# Editing a nanobody against a gamma-2-syntrophin-like protein

The target is a gamma-2-syntrophin-like protein from a bony vertebrate, possibly just one domain of it. The site is largely helical, with adjoining loop and strand residues.

Target sequence: MCSWQGEMLCFTVDFALGFTCFDSKTKNVLWRFKFSQLKGSSDDGKTRVKLLFQNLDTKQIETKELEFQDLTVVLHCIHSFIAAKVASVDPVFIDSQSIARKHTYSH

Starting nanobody: EVQLVESGGGLVQAGGSLRLSCAASGSIFEYNIMGWYRQAPGKQRVVVASILSDGTARYSNSVKGRFTISRDNAKNTVYLQMNSLKPEDTAVYYCWLYNYQDDEYWGQGTQVTVSS

Structure prediction before any mutation:
């Protein structure tokens, strides 16, 4: 889990929970999205990143813009978690971990 | 929605080479896996090779050292260079894409026939 604490907002990235933004004072969750809901991202190369999440109910894209002092560290963390999630479903990797798969449905 | 179109299959002599291509179109998430499966007559479809969007490639043991997977992210195209082909490589080769959001897509397949 990676976590960034601001005066008003906290942002966390967790392998199991995905992306969470919550109020720094009340700790109330303002929004949360799974990794599977992230459809895209963009950043200004300085302090701001836009994360594009698909709402599971409406199927519409919700854009979350966040600002960080050290955006490079945040992006590295996000990309590392996404890469790990994607690698975990690689069918060649999965086959090397499983002896008993006769017909690999994930292929 | 994503569509995959394979090309490059055909008939080749044992020891020869073929290059397969697969172009992906549609809504493709930047963090994806592309790859190739194959299905020989009367056999189950099995994975041959995979490549992550960062270029990390993996191979089944049966093709290591003979096949090379590569990709062009700007064109959303994956390639399979098949060298030192053997009759047991004869199969329908299927392009495959995992689009991160638990979505996977398959091409229609391209026939590769390796004669002895």
């Amino acid at each position: 889990m990676c976590s960034w604490q601001g005066e008003m907002l906290c942002f966390t990235v967790d392998f199991a929970l995905g992306f969470t933004c919550f109020d720094s004072k009340t700790k109330n969750v303002l929004w949360r999205f799974k990794f599977s809901q992230l459809k895209g991202s963009s950043d200004d190369g300085k302090t701001r990143v836009k994360l594009l999440f698909q709402n599971l109910d409406t199927k519409q894209i919700e854009t979350k813009e966040l600002e960080f002092q050290d955006l490079t560290v945040v992006l590295h963390c996000i990309h590392s978690f996404i890469a790990a999630k994607v690698a975990s479903v690689d069918p060649v990797f999965i086959d090397s971990q499983s002896i008993a798969r006769k017909h690999t449905y994930s292929h | 929605e994503v569509q995959l179109v394979e090309s490059g299959g055909g008939l080749v002599q044992a020891g020869g080479s073929l290059r397969l291509s697969c172009a992906a179109s549609g809504s493709i998430f930047e963090y994806n896996i592309m790859g190739w499966y194959r299905q020989a007559p009367g056999k189950q479809r099995v994975v041959v090779a995979s490549i992550l969007s960062d270029g990390t490639a993996r191979y089944s043991n049966s093709v290591k050292g003979r096949f090379t997977i590569s990709r062009d992210n700007a064109k959303n195209t994956v390639y399979l260079q098949m060298n030192s082909l053997k009759p047991e490589d004869t199969a329908v080769y299927y392009c495959w894409l995992y689009n991160y959001q638990d979505d996977e897509y398959w091409g229609q397949g391209t026939q590769v026939t390796v004669s002895s």

Numbering runs sequentially along each chain, without an antibody scheme, and CDR1 to CDR3 are the nanobody's binding loops. All structures and binding effects here are computed, not measured.

Each mutant is built on and compared with the template, the best design so far. The first template is the starting nanobody, which has no reliable placement on the target.

## Tyr31Leu + Ser50Asn + Tyr59Ile

What happens when aliphatic side chains replace tyrosines in CDR1 and CDR2, and a serine becomes an amide? Predicted affinity falls. Neither design docks convincingly, so no contact explains the drop, and the edits are discarded.

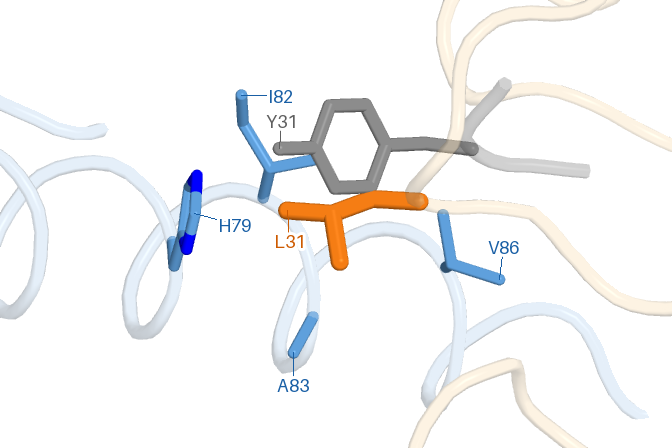
Tyr31Leu near target His79, Ile82, Ala83 and Val86, with the old side chain gray, the new one orange and target residues blue. Here and below, any dashes link polar atoms that lie close in one sampled model; a bond that most other predictions lack is treated as absent in the text.

## Ser50Val + Leu52Val

How does a pair of valines in CDR2 fare? It brings a predicted loss. One edit removes a hydroxyl and the other shortens a hydrophobic side chain, but with the binding mode still unresolved, neither can be blamed.

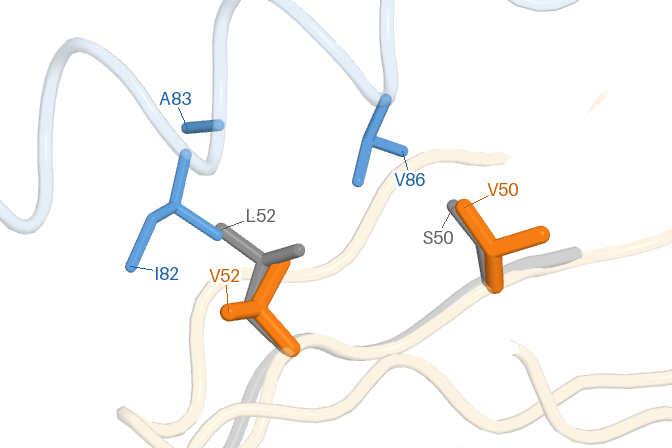
Ser50Val and Leu52Val near target Ile82, Ala83 and Val86, with the old binder laid onto the new pose.

## Glu30Arg + Thr56Ser + Asp102Glu

What about a charge reversal in CDR1, with conservative swaps in the other loops? Predicted affinity is about level. None of the new side chains keeps a consistent hold on the target, and the template stays.

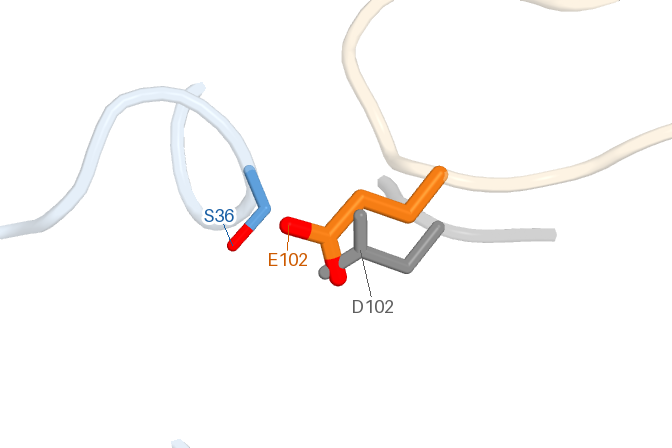
Asp102Glu beside target Ser36.

## Gln101Arg + Glu104Asp

Does adding a positive charge and shortening an acid in CDR3 matter? The prediction is essentially unchanged. The placement remains too uncertain to assign partners to either residue, and neither edit is kept.

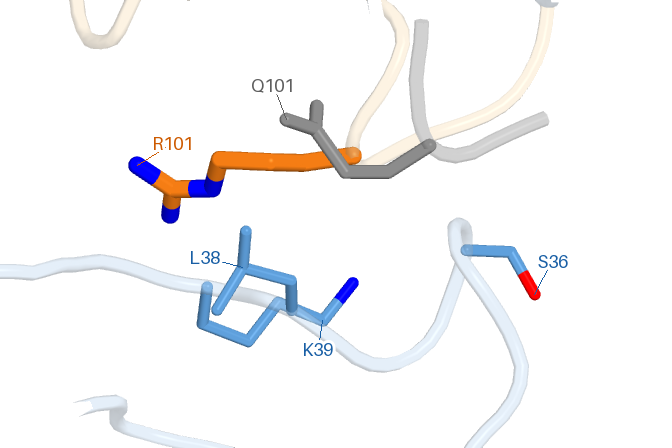
Gln101Arg near target Ser36, Leu38 and Lys39, with the old binder laid onto the new pose.

## Phe29Val + Tyr31Val + Arg58Lys

What if two CDR1 aromatics shrink to valine while CDR2 trades one base for another? The result is a large predicted gain, and the nanobody now has a defined placement. Its Val31 nestles against target His79, Ile82, Ala83 and Val86, its Lys58 lies against target Val92, and its Val29 makes no lasting contact.

A compact hydrophobic side chain plausibly suits that mostly nonpolar helix face, though the edits share the credit. All three enter the template.

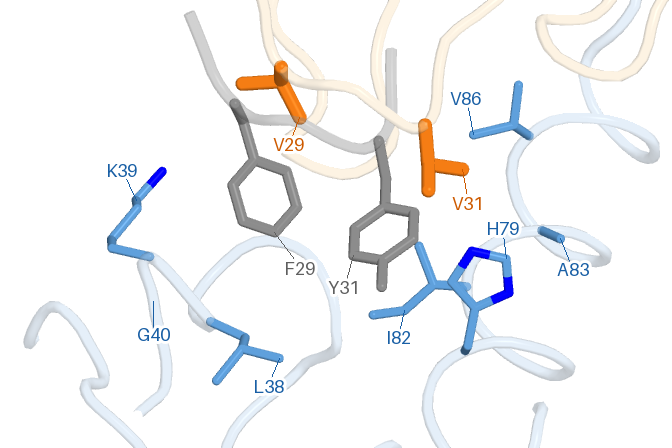
Tyr31Val and Phe29Val, with target residues including His79, Ile82, Ala83 and Val86.

## Ile33Asn + Leu52Met + Tyr98Val

How does the template respond to one edit in each loop? Predicted affinity falls sharply, and the docking becomes unreliable. In the template, Ile33 rests on target Val86 and Asp90, Leu52 on Val86 and Ala87, and Tyr98 on Val89. A polar amide, a more flexible chain and a much smaller side chain could each weaken this hydrophobic cover.

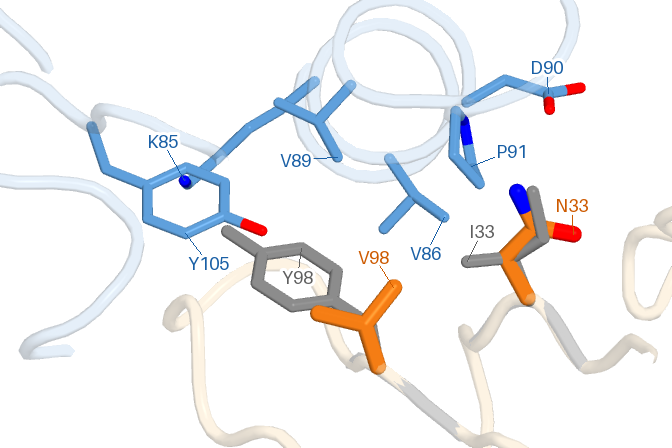
Ile33Asn and Tyr98Val near target Val86, Val89 and Asp90, with the mutant laid onto the template's pose.

## Ser50Asn + Tyr98Trp + Tyr100Met

And if CDR2's serine grows while two CDR3 tyrosines change? The combination is computed to be strongly unfavorable, with no settled placement. The template's Ser50 hydrogen-bonds to target Asp90, and its Tyr100 contacts target Phe35 and Ile82 while hydrogen-bonding to the Leu38 backbone. Methionine offers neither ring nor hydroxyl, and the larger residues at 50 and 98 may also fit poorly.

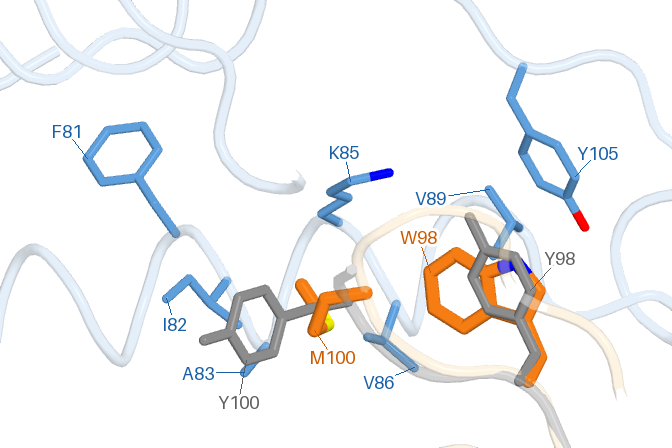
Tyr100Met and Tyr98Trp near target Ile82, Lys85, Val86 and Val89, with the mutant laid onto the template's pose.

## Tyr98Phe + Gln101Ser

What comes of removing a hydroxyl and shortening a polar side chain in CDR3? A large predicted loss follows, and the binding mode becomes uncertain. The template's Gln101 lies along target Lys39, hydrogen-bonding to it and to the Leu38 backbone. Serine is probably too short for that job. Phenylalanine keeps the ring that meets target Val89, but the missing hydroxyl could matter too.

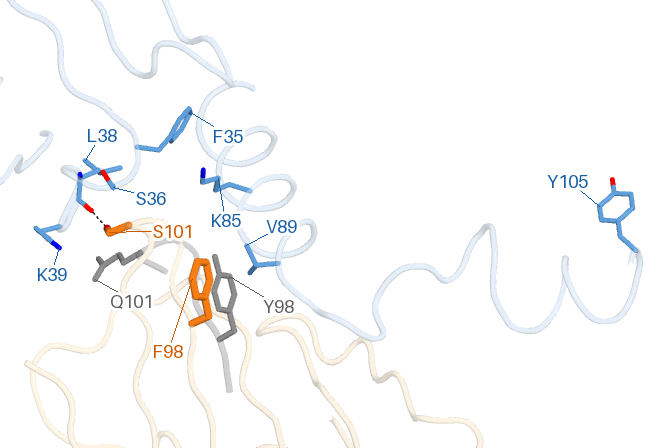
Gln101Ser and Tyr98Phe near target Leu38, Lys39 and Val89.

## Tyr59Phe + Tyr98Gln + Asp102Asn

What do two amides in CDR3 and a phenylalanine in CDR2 do? Predicted affinity drops steeply, leaving no dependable docking. The template's Asp102 touches target Ser36 and forms a salt bridge with Lys85, which neutral asparagine cannot reproduce. Glutamine also removes the ring over target Val89. The binder's Tyr59 only grazes target Val92, so it seems a less likely cause.

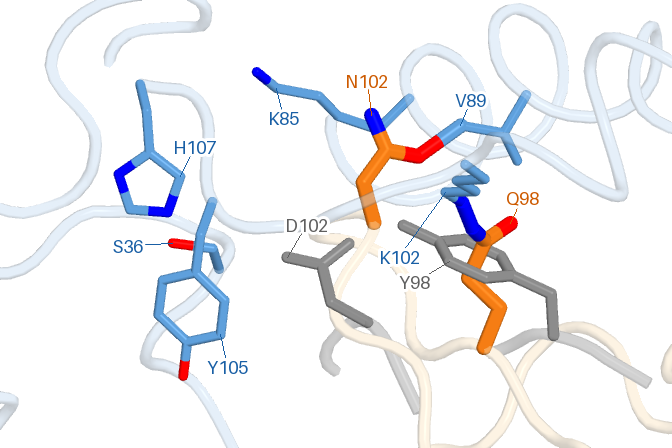
Asp102Asn and Tyr98Gln near target Ser36, Lys85 and Val89.

## Ile33Val + Tyr59Glu + Asp102Asn

How does the same asparagine fare with a trimmed CDR1 residue and an acid in CDR2? This mutant is computed to be strongly unfavorable, although it still docks. Its Asn102 loses the salt bridge to target Lys85 and only brushes Ser36. Its Val33 keeps target Val86 but no longer reaches Asp90, while its Glu59 skims Val92 as tyrosine did.

Elsewhere, the binder's Val31 loses target Ala83 and its Leu52 loses Val86, though its Ser50 gains Val92. Both the lost charge and looser packing may contribute.

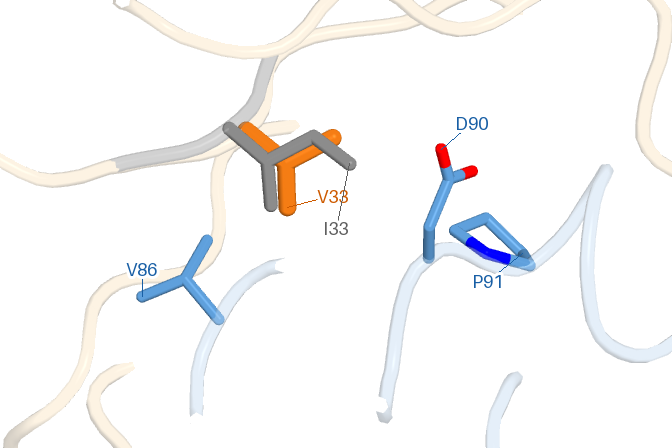
Ile33Val beside target Val86, Asp90 and Pro91.

## Val29Phe + Lys58Arg + Asp102Gly

What if positions 29 and 58 revert while CDR3 takes a glycine? Predicted affinity falls a long way, and the placement is no longer trustworthy. Glycine cannot pair with target Lys85 and may loosen the loop. The template's Lys58 contact with target Val92 is also disturbed, so this says little about position 29, which had no stable partner.

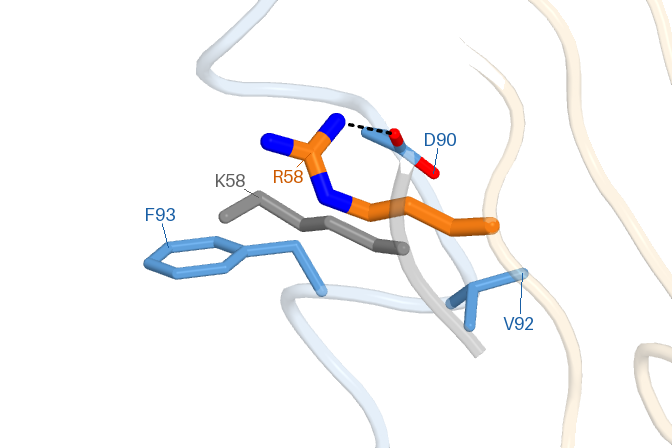
Lys58Arg near target Asp90, Val92 and Phe93.

## Val31Tyr + Lys58Arg + Asp102Gly

Is it different when position 31 reverts instead of 29? Again there is a large predicted loss, with unresolved docking. Tyrosine adds bulk where the binder's Val31 met the target helix, but the two edits shared with the previous mutant could account for the result.

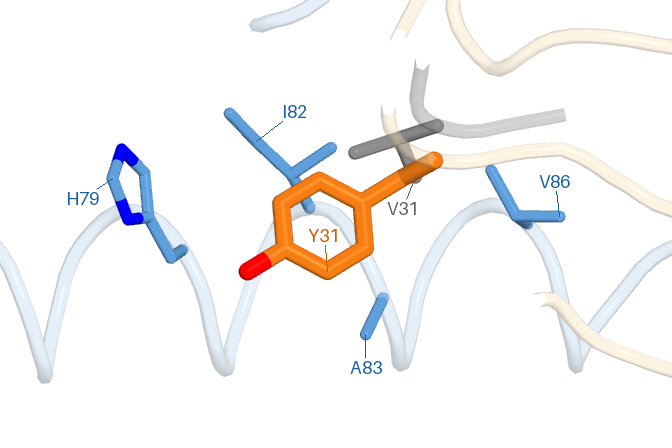
Val31Tyr near target His79, Ile82, Ala83 and Val86.

## Asn99Asp + Asp103Asn

What does moving a negative charge along CDR3 do? Predicted affinity rises, and both edits join the template. The binder's residue 99 only brushes target Val86 before and after, and residue 103 has no regular partner in either form. These contacts do not explain the gain, which might reflect loop shape or charge placement.

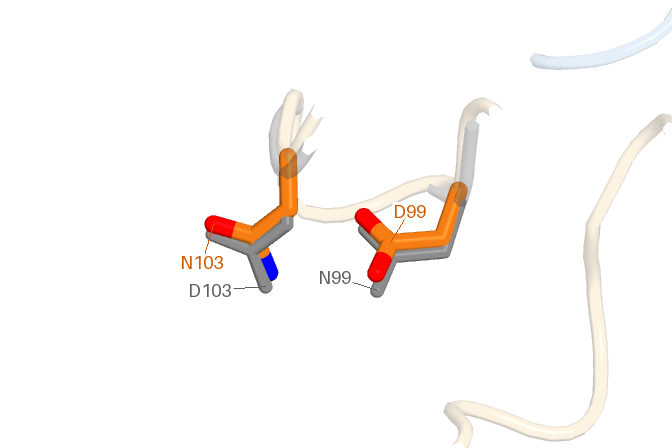
Asn99Asp and Asp103Asn, with no target residue close enough to be drawn.

## Val31Tyr + Asp99Asn + Asp102Glu

How do reversions at 31 and 99 combine with a longer acid at 102? They are computed to be unfavorable, though the mutant stays docked. Its Tyr31 keeps target Ile82 and Ala83 and reaches His79, but gives up Val86. Its Glu102 retains target Ser36 without the Lys85 salt bridge, suggesting that length matters as well as charge in this pose. Its Asn99 still just grazes Val86.

The binder's Ile33 and Ser50 also lose target Asp90, and its Lys58 loses Val92. New contacts, from its Tyr37 to target Pro91 and Asp95 and its Trp96 to Ile94, apparently do not compensate.

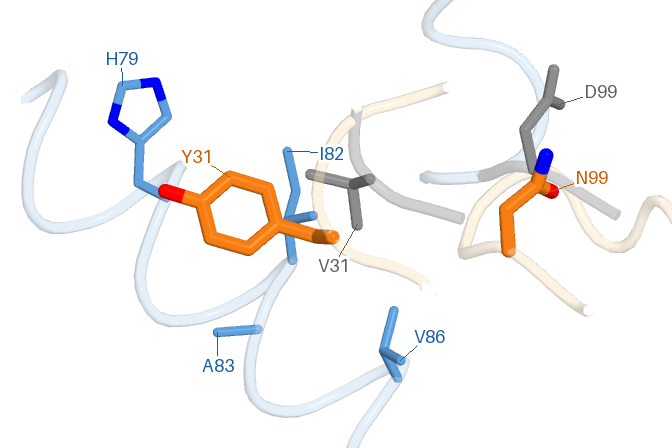
Val31Tyr and Asp99Asn, with target His79, Ile82, Ala83 and Val86.

## Leu52Ala + Lys58Phe + Asp99Ala

What is the effect of two alanines and a new aromatic in CDR2? The predicted loss is large, and no clear placement survives. Alanine probably cannot cover target Val86 and Ala87 as the binder's Leu52 does. Phenylalanine puts a rigid ring where flexible Lys58 met target Val92, and the recently added charge at 99 disappears too.

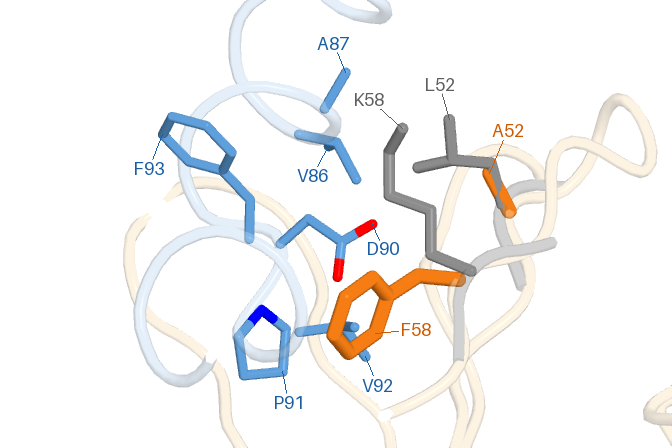
Lys58Phe and Leu52Ala near target Val86, Ala87 and Val92, with the mutant laid onto the template's pose.

## Ser50Gly + Tyr98Leu + Tyr100Trp

What happens with glycine in CDR2, and leucine and tryptophan in CDR3? Predicted affinity falls heavily, and the docking is doubtful. Glycine has no hydroxyl for target Asp90, and leucine changes the shape presented to Val89. The template's Tyr100, which now also makes a backbone hydrogen bond to target Lys85, may occupy a space that tryptophan cannot fit.

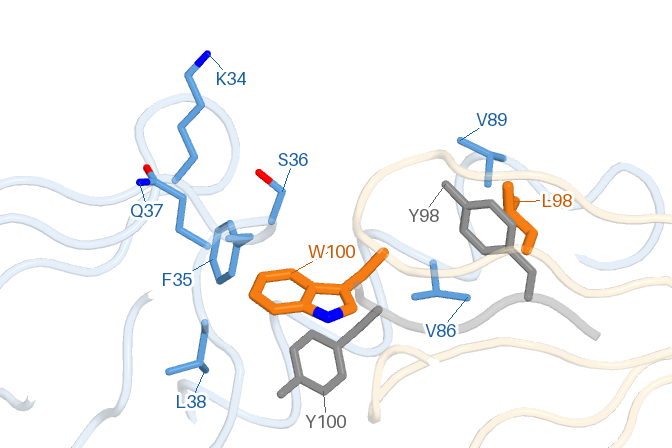
Tyr100Trp and Tyr98Leu near target Phe35, Leu38, Val86 and Val89.

## Asp99Leu + Tyr100Leu

How do neighboring leucines in CDR3 perform? They bring a large predicted loss and an ill-defined complex. Leucine at 100 is hydrophobic, but lacks the flat ring that meets target Phe35 and Ile82 and a hydroxyl to offer the Leu38 backbone. Losing the binder's Asp99 may add to the cost, despite its marginal contact.

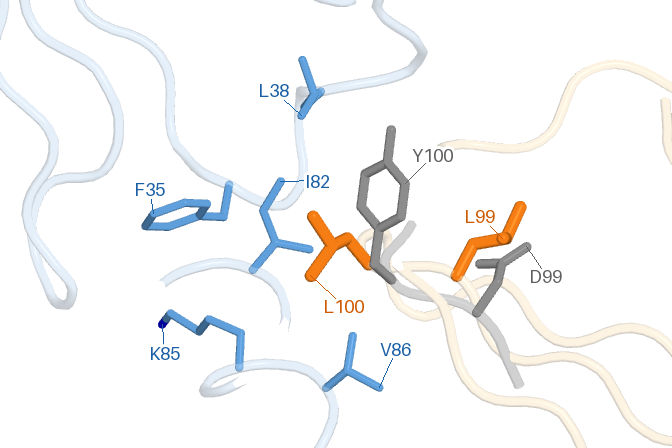
Tyr100Leu and Asp99Leu near target Phe35, Leu38, Ile82 and Val86.

## Ile33Tyr + Tyr100Asp

What if CDR1 gains a tyrosine and CDR3 trades one for an acid? The pair is computed to be highly unfavorable, with no credible docking. Aspartate is a poor chemical match for target Phe35 and Ile82, while tyrosine may crowd the spot where the binder's Ile33 meets Val86 and Asp90.

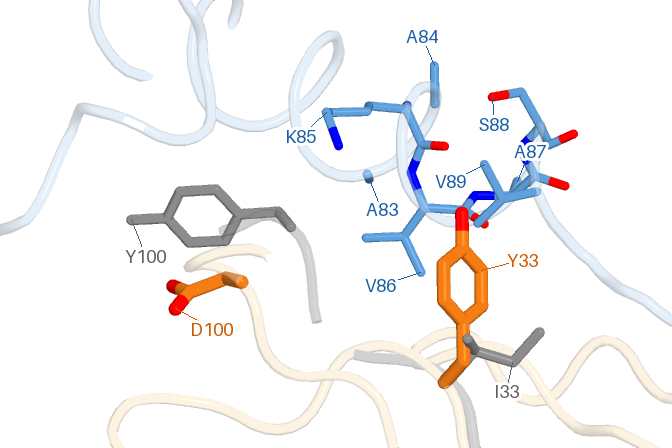
Tyr100Asp and Ile33Tyr near target Lys85, Val86 and Val89, with the mutant laid onto the template's pose.

## Asn32Phe + Gln101Tyr + Asp102His

How do rings in place of three polar CDR1 and CDR3 residues fare? Predicted affinity plunges, and the placement becomes uncertain. The template's Asn32 scarcely meets target Val86, but the other two have clear roles. Tyrosine is unlikely to reproduce Gln101's hydrogen bonds to target Leu38 and Lys39, and histidine lacks the negative charge for Lys85.

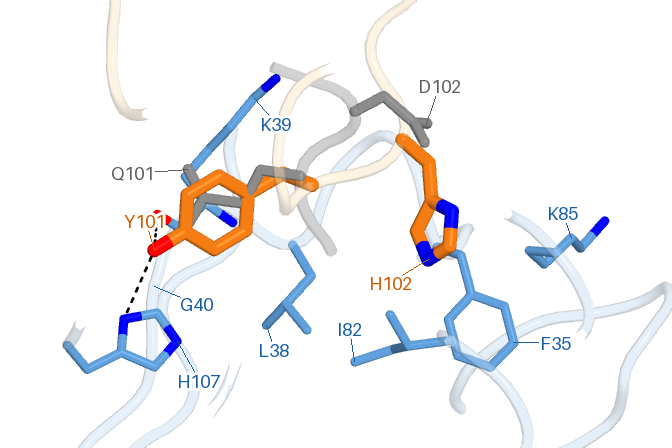
Gln101Tyr and Asp102His near target Phe35, Leu38, Lys39 and Lys85.

## What this target wants from a binder

The best design overall carries Phe29Val + Tyr31Val + Arg58Lys + Asn99Asp + Asp103Asn. Its predicted affinity is far above the starting nanobody's, and its modelled interface is moderately confident.

Final nanobody: EVQLVESGGGLVQAGGSLRLSCAASGSIVEVNIMGWYRQAPGKQRVVVASILSDGTAKYSNSVKGRFTISRDNAKNTVYLQMNSLKPEDTAVYYCWLYDYQDNEYWGQGTQVTVSS

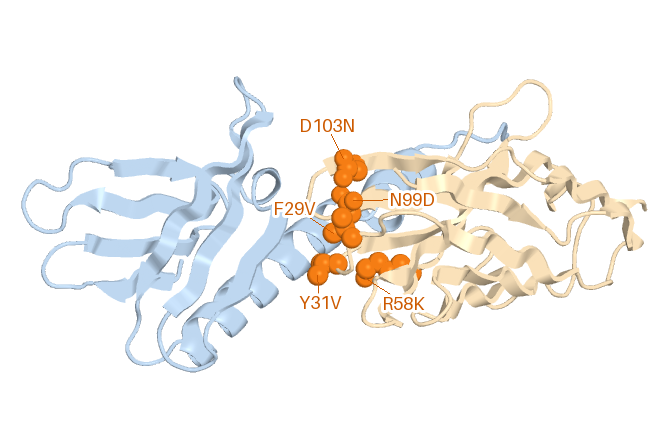
The final complex, with the target pale blue, the binder pale orange and side chains that differ from the start as orange spheres.

The predictions favor aliphatic side chains against the target helix: the binder's Val31, Ile33 and Leu52 converge on target Val86 and together reach Ile82, Ala83 and Ala87. Further along, its small, polar Ser50 hydrogen-bonds to target Asp90. Its Trp96 and framework Tyr37 and Val47 cover target Pro91, while Val47 and Lys58 meet Val92.

In CDR3, they favor tyrosine at 98 against target Val89, and tyrosine at 100 for both packing against Phe35 and Ile82 and hydrogen bonding to the Leu38 backbone. The amide of Gln101 suits target Leu38 and Lys39, and the short acid Asp102 suits Lys85. Asp99 with Asn103 is also preferred, for reasons the contacts leave open.

The predictions argue against replacing either of those tyrosines, removing or lengthening the acid at 102, or making the residues around target Val86 polar or much different in size. Because every mutant combines edits, these preferences are inferred from the pattern, and no single position's contribution is isolated.